# Nanobody mutants against a Ferrovibrio KTSC domain

The target was a KTSC domain-containing protein from Ferrovibrio.

Target sequence: MALTKLVMNPVKSSNLSAVGYDPESKTMRVEFNGGARHDYSGITPEQFTDFMSAESKGKHFHKNFRSRSSKPVRDTD

Starting nanobody (VHH): QVQLVESGGGLVQVGGSLRLSCVVSGSFSIIRGMGWYRQAPGKRREMVADIFQNGMILYAGSVKGRFTISRDNAKKTSYLQMNNVKPEDTGVYYCRLISSGSYWGQGTQVTVSS

Here is the predicted structure of the unmutated complex.
């Protein structure tokens, strides 16, 4: 089932601007500094917590998630 | 050295409310996250609620709309307000602090009676 709206939370990072997560669908949405948004599936609550608690979210993202398949998100107001 | 002490657990009737508290003491560099986790007999420990350094809050789907996590940084305390409790909320509730590593409390039992 497609996520049409997901609360996006600003993050402090050189590469990432905001992150959202839905624990029911295990979908993480990442907004990059250029405004593009991508969805990452199969993200457990523990993996999301580790990401949000990381010292560097950019480094954590590159290490753990960047190589995974993702789906671009259509921008919805 | 970090210590986490949970309190507020006990017996509560279905539909009732409880408030759990977790006081953090000792030396730690930074709060990267604080949370509440629970474990029922024979089940894995599961996330109930997390609050992160940037203020984002994550709830387990089963508790969303019923439970509220908050914190008081001056008192180094986190709270879990449990409203409209259900039998499936029964378990041992653990406070978690994420700093340079993860720290856990000893747990407080919550039992929901019908």
């Amino acid at each position: 089932m497609a996520l049409t709206k997901l609360v996006m939370n600003p993050v402090k990072s050189s590469n990432l601007s905001a992150v959202g997560y839905d624990p029911e669908s295990k979908t993480m949405r990442v907004e990059f500094n250029g405004g593009a948004r991508h969805d990452y599936s199969g993200i457990t609550p523990e993996q999301f917590t580790d990401f949000m608690s990381a010292e560097s979210k950019g480094k954590h993202f590159h290490k753990n998630f960047r190589s995974r398949s993702s789906k671009p998100v259509r921008d919805t107001d | 050295q970090v210590q986490l002490v949970e309190s507020g657990g006990g017996l509560v009737q279905v539909g009732g409310s409880l408030r759990l508290s977790c006081v953090v003491s000792g030396s730690f560099s930074i709060i990267r996250g604080m949370g509440w986790y629970r474990q029922a007999p024979g089940k894995r420990r599961e996330m109930v609620a997390d609050i992160f350094q940037n203020g984002m809050i994550l709830y387990a789907g089963s508790v969303k709309g019923r439970f509220t996590i908050s914190r008081d940084n001056a008192k180094k305390t986190s709270y879990l307000q449990m409203n409209n409790v259900k039998p499936e909320d029964t378990g041992v509730y653990y406070c978690r602090l994420i700093s340079s590593g993860s720290y856990w409390g000893q747990g407080t039992q919550v039992t929901v009676s019908s």

All structures and affinity changes below are predictions, with no experimental measurement behind them.

## CDR2 and the base of CDR3

The mutation N54->F, in CDR2 of the nanobody (numbered sequentially along the chain), was expected to reduce affinity. In the starting design, binder N54 formed a hydrogen bond to the backbone of P10 in a target loop. The mutant could not be placed reliably on the target, so its contacts were unknown. Phenylalanine has no polar side-chain group to offer a backbone, and the missing bond or the added bulk may have been responsible. The starting design remained the baseline.

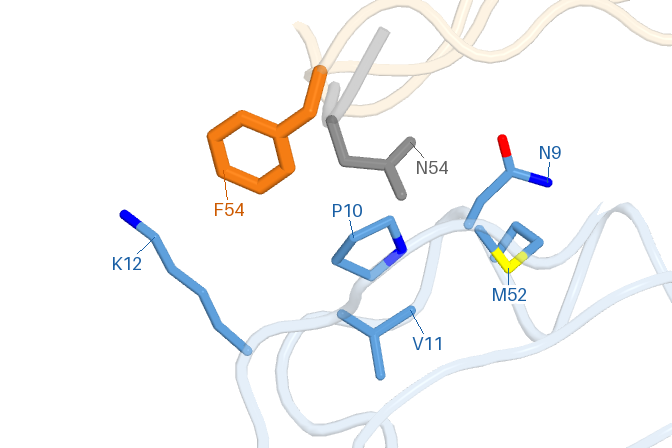
N54->F is shown near target N9, P10, V11, K12 and M52, with the old side chain in gray, the new one in orange and target residues in blue. Throughout, dashed lines are the polar contacts of just the one model drawn; the discussion ignores those that don't recur across predictions.

Combining L58->S in CDR2 with R96->G at the base of CDR3 gave a large drop in expected affinity. Binder L58 had rested against target Y21, P23 and F48, a hydrophobic patch well suited to leucine, while binder R96 had only grazed target T49 and D50. No dependable binding mode emerged for the mutant. Serine is probably too small and polar to cover that patch, and glycine removes a long, charged side chain, but this pair could not show which mattered more. Neither mutation was kept.

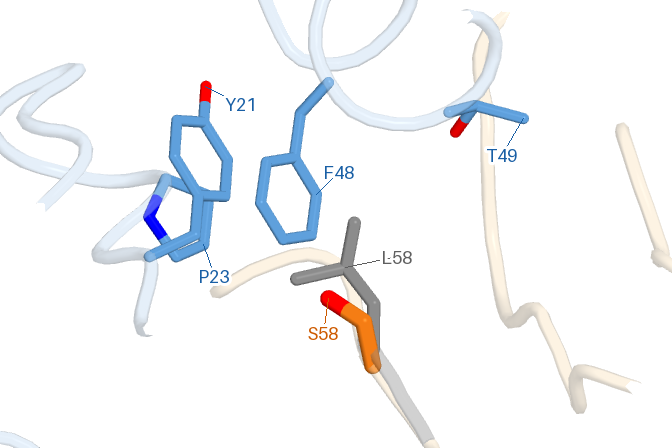
L58->S is drawn beside target Y21, P23, F48 and T49, with the mutant laid onto the earlier design's pose.

## Across CDR1 and CDR2

S29->G, in CDR1, was expected to enhance affinity. Neither the serine nor the glycine made lasting contact with the target, so the contacts did not explain the gain. Glycine allows backbone angles that other residues disfavor and might have let the loop settle differently. This mutant became the baseline.

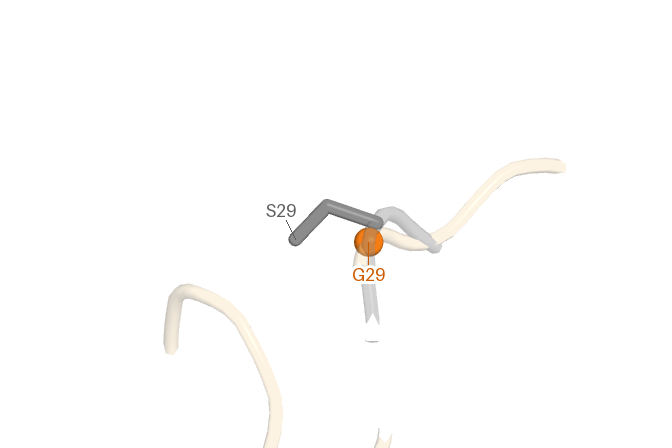
S29->G is shown with no target residue close enough to be drawn.

Against that baseline, R32->T in CDR1 lowered the expected affinity. The binder's arginine had lain along target S53 and E55. Threonine still touched S53 and formed a hydrogen bond to its backbone, but no longer reached E55. Elsewhere, binder D50 gained close contact with target T49, and binder R96 formed a salt bridge with the target's own D50. These additions did not compensate, which suggested that a long, positive side chain near the acidic E55 was worth more. R32 was retained.

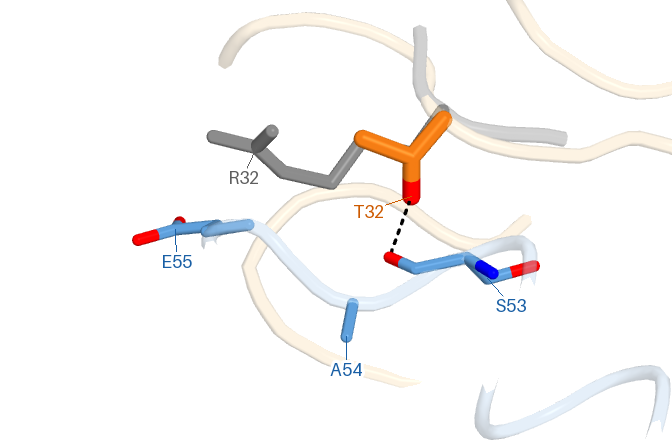
R32->T is shown next to target S53, A54 and E55.

Reduced affinity was expected for the CDR2 mutant N54->Y. The hydrogen bond to the backbone of target P10 disappeared, and the tyrosine merely brushed target K12. Binder D50 gained contact with target T49, binder L58 with target F48, and binder R96 made a salt bridge to target D50. Taken with the phenylalanine mutant, this suggested that the target loop suited a compact amide better than an aromatic ring, even one carrying a hydroxyl. The baseline stood.

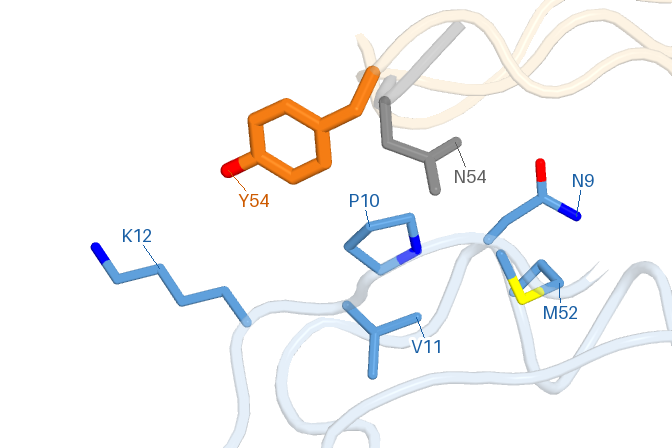
N54->Y is shown with target N9, P10, V11, K12 and M52.

The double mutant carrying F52->T in CDR2 and R96->K in CDR3 was expected to reduce affinity sharply. In the baseline, binder F52 lay against F48, T49 and M52 on a target helix, and binder R96 made glancing contact with target T49. The modelled mutant had no trustworthy position on the target. Threonine plausibly covered too little of that largely nonpolar surface, while lysine kept the charge of arginine without its flat, hydrogen-bonding guanidinium group. The two effects could not be separated, and both mutations were dropped.

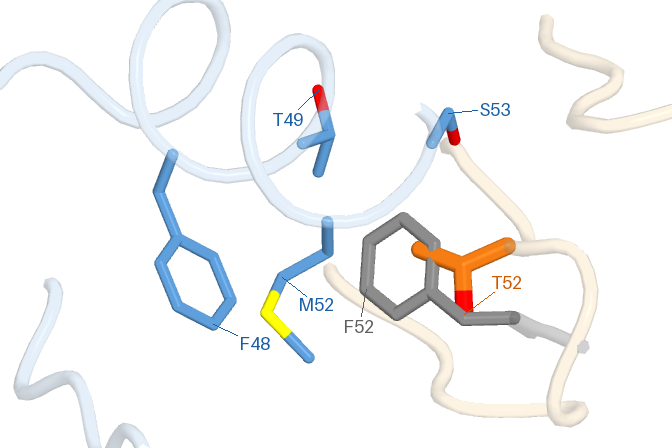
F52->T is shown against target F48, T49, M52 and S53.

I30->T, in CDR1, left the expected affinity essentially unchanged. Binder position 30 had no persistent contact with the target before or after, consistent with a site where swapping a nonpolar branched residue for a polar one mattered little. The baseline kept I30.

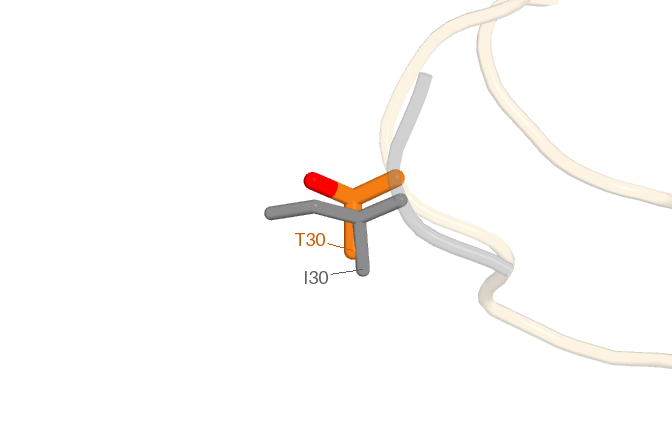
I30->T is shown without target residues, none being near enough to draw.

A large reduction in affinity was expected from L58->F in CDR2. The baseline leucine sat against target Y21 and P23, whereas the mutant yielded no reliable complex. Because phenylalanine is also hydrophobic, a nonpolar side chain alone did not seem sufficient. Its larger, rigid ring may not have fitted the space that leucine occupied. L58 stayed.

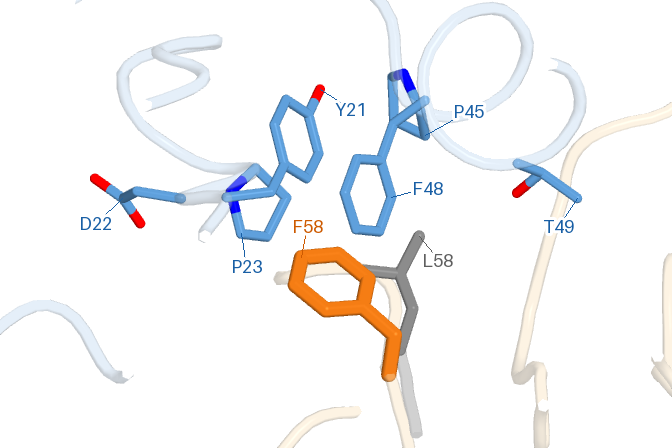
L58->F is shown among target Y21, D22, P23, P45, F48 and T49.

Together, R32->Q in CDR1 and N54->L in CDR2 were expected to reduce affinity. Where the arginine had lain along target S53 and E55, glutamine only skimmed target M52 and K57. Leucine made nonpolar contact with target P10 in place of the asparagine's hydrogen bond. The nanobody also shifted on the target: binder R96 formed a salt bridge with target D50, binder I98 met target M52, and the backbones of binder G101 and target S53 became hydrogen-bonded. The new arrangement apparently did not repay what was lost, though neither mutation could be blamed alone. Neither was carried forward.

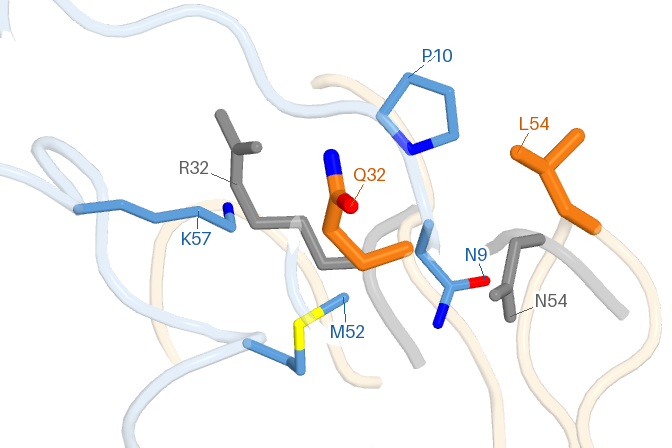
R32->Q and N54->L are drawn with target N9, P10, M52 and K57, with the old binder laid onto the new pose.

## Around the target helix at T49 and S53

G33->R, in CDR1, was expected to reduce affinity greatly. The binder's glycine had made only faint contact with target S53, and with arginine there the nanobody could not be positioned with confidence. A long, charged side chain may have been hard to accommodate so close to the helix, although there were no dependable new contacts to confirm this. The mutation was set aside.

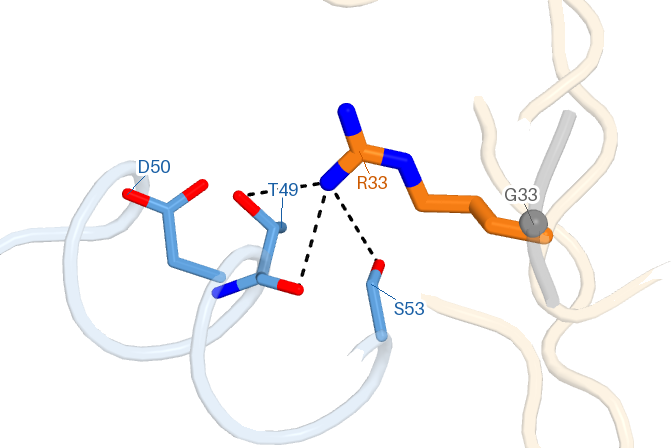
G33->R is shown near target T49, D50 and S53.

With F52->Y in CDR2, the expected affinity fell. Tyrosine preserved the phenylalanine's contacts with target F48, T49 and M52 and added a hydrogen bond to T49, so the contacts alone did not account for the loss. One possibility was that taking the hydroxyl out of water cost more than the new bond returned. The baseline kept F52.

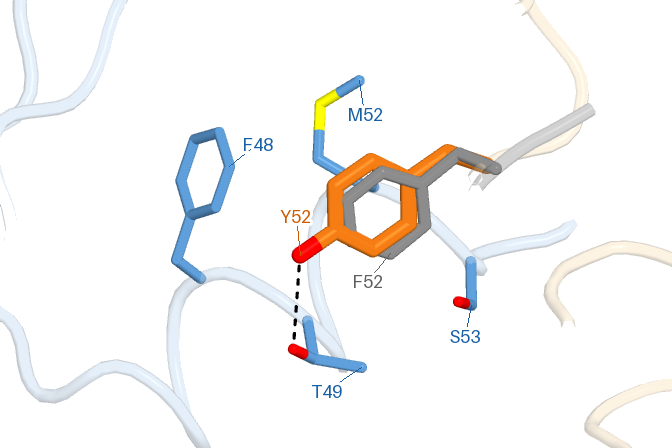
F52->Y is shown beside target F48, T49, M52 and S53.

On its own, R96->G in CDR3 was expected to cause a steep loss of affinity. Binder R96 had only lightly touched target T49 in the baseline, yet without its side chain no convincing complex was obtained. So slight a contact did not explain so large an effect. The arginine might have supported the conformation of CDR3 or offered favorable charge near target D50, or glycine might have loosened the loop's base. The result also meant that the earlier loss with L58->S and R96->G could not be assigned to the serine. R96 was retained.

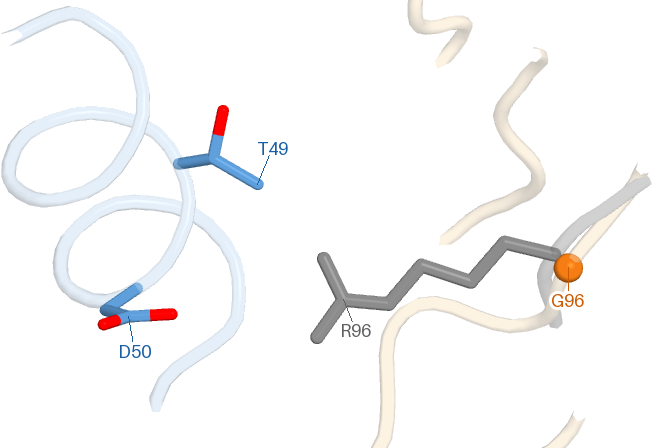
R96->G is drawn near target T49 and D50, with the mutant laid onto the earlier design's pose.

Enhanced affinity was expected for G33->L in CDR1. Leucine settled against target S53, which glycine had scarcely reached, and neighboring binder R32 gained a hydrogen bond to the backbone of that same serine. A medium-sized nonpolar side chain seemed to fill a gap beside the helix without the length and charge of the arginine tried earlier. L33 joined G29 in the baseline.

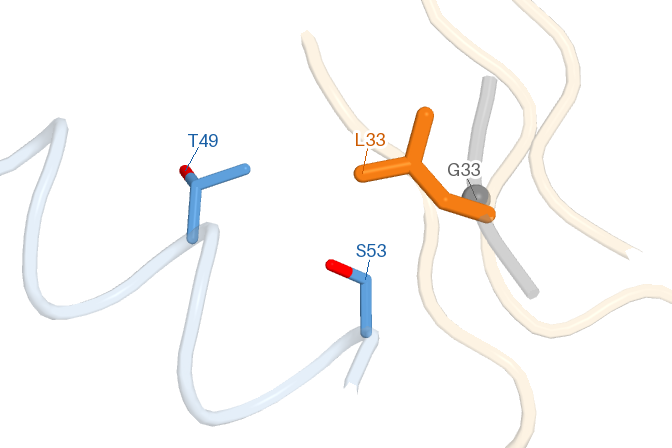
G33->L is shown with target T49 and S53.

L58->I, in CDR2, made no appreciable difference to the expected affinity. Leucine had contacted target Y21 and P23, while isoleucine leaned on target F48 instead, and binder M47 picked up a contact with target P45. Exchanging one set of nonpolar contacts for another appeared to be an even trade. Unlike phenylalanine, isoleucine matches leucine in size, which may be why it was tolerated. The baseline kept L58.

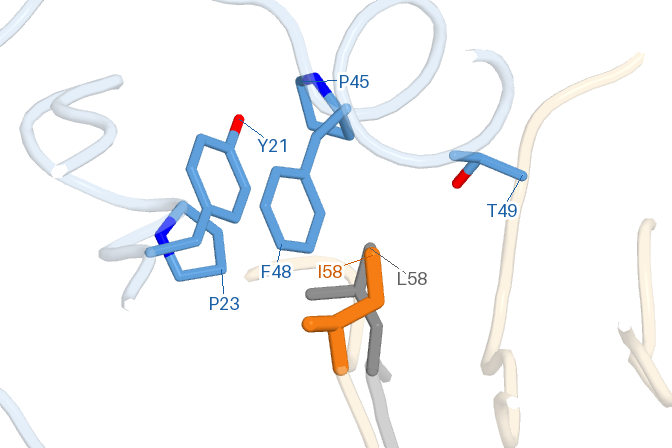
L58->I is shown among target Y21, P23, P45, F48 and T49.

The CDR1 mutation L33->F was expected to reduce affinity. The ring lay against target T49, whereas leucine had contacted target S53, and binder D50 lost its hydrogen bond to T49. Farther away, binder L58 exchanged target P23 for F48, and the backbone of binder G61 gained a hydrogen bond to target E24. The larger ring probably crowded T49 and disturbed the neighboring contacts. Leucine remained at position 33.

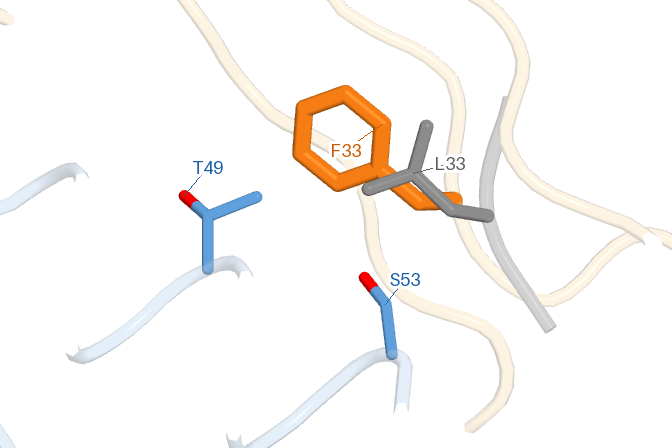
L33->F is shown next to target T49 and S53.

D50->N in CDR2, made together with S102->D in CDR3, was expected to enhance affinity. Binder N50 formed a hydrogen bond to target T49 just as the aspartate had, and binder position 102 had no stable target contact in either form. The contacts therefore offered no clear explanation. A neutral amide may be cheaper to bury than a carboxylate, particularly near the acidic target D50, but an indirect effect of binder D102 could not be excluded. Both mutations entered the baseline.

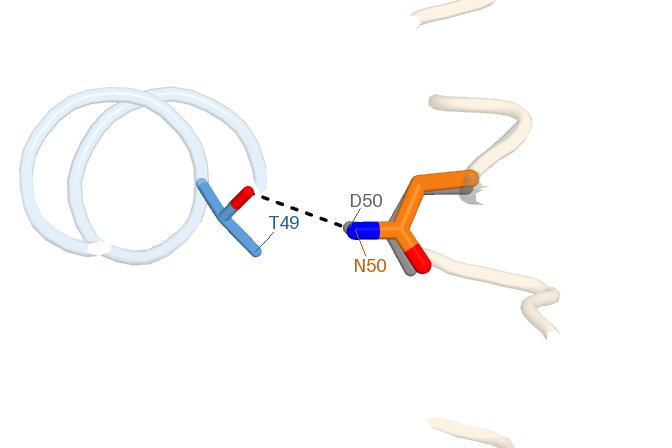
The binder mutation D50->N is shown beside target T49.

## The CDR1 side of the interface

Tried on this baseline, I30->T was expected to leave affinity about where it was. As before, neither isoleucine nor threonine engaged the target consistently, and the intervening mutations did not appear to have given this binder position a role. It was not adopted.

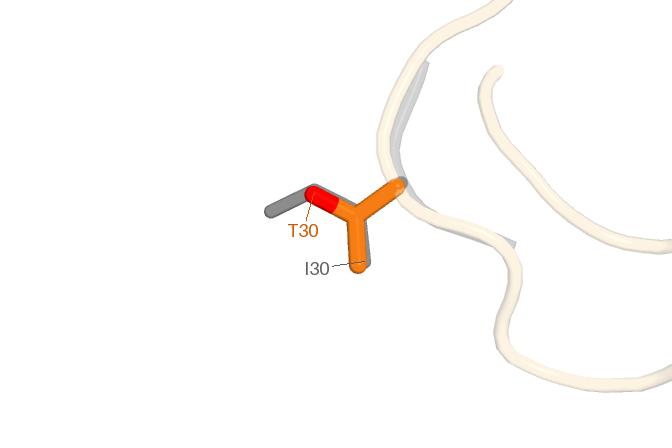
I30->T is shown with no target residue within drawing distance.

The CDR1 pair R32->H and L33->F brought a large reduction in expected affinity. Baseline R32 had stretched along target S53, A54 and E55 and formed a hydrogen bond to the S53 backbone. Histidine kept only the contact with S53, without the bond. Phenylalanine again met target T49 instead of S53, binder N50 lost its hydrogen bond to T49, and binder L58 traded target P23 for F48. These shifts echoed L33->F alone. The deeper loss suggested an added cost from histidine, although that mutation was never isolated and the baseline had changed in between. Neither was kept.

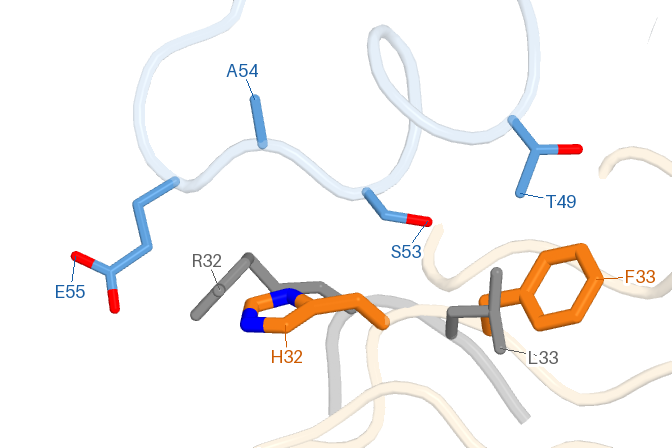
R32->H and L33->F are shown with target T49, S53, A54 and E55.

## The whole interface

The best design carried S29->G, G33->L, D50->N and S102->D. It was expected to have much higher affinity than the starting nanobody, and its interface was modelled with moderate confidence.

Final nanobody: QVQLVESGGGLVQVGGSLRLSCVVSGSFGIIRLMGWYRQAPGKRREMVANIFQNGMILYAGSVKGRFTISRDNAKKTSYLQMNNVKPEDTGVYYCRLISSGDYWGQGTQVTVSS

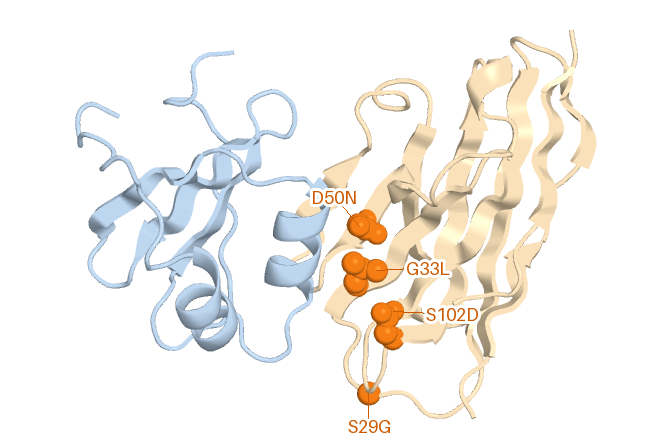
The whole final complex is shown with the target in pale blue, the binder in pale orange and the side chains that differ from the start as orange spheres.

The predictions favored a binder that covered the target's nonpolar surface with well-fitting CDR2 side chains. Phenylalanine at binder position 52 lay against target F48, T49 and M52 and was preferred to tyrosine. Position 58 suited leucine, against target Y21 and P23, or about equally isoleucine. Binder M56 contacted target N9 and F48, and I98 in CDR3 contacted target S53, though neither was varied.

Around that core, the predictions favored compact hydrogen-bonding residues: binder N54 for the backbone of target P10, and binder N50 for target T49, the latter tested only alongside D102. In CDR1 they favored the reach of R32 along target S53 to E55 and a leucine at 33 against S53. They also favored binder G29 and retaining R96, despite little or no direct target contact.

The changes to avoid, by these predictions, were aromatic rings at binder positions 33, 54 and 58, arginine at 33, shorter side chains at 32 and glycine at 96. An added hydrogen bond or salt bridge was no assurance of progress, since several mutants gained one and were still expected to bind more weakly.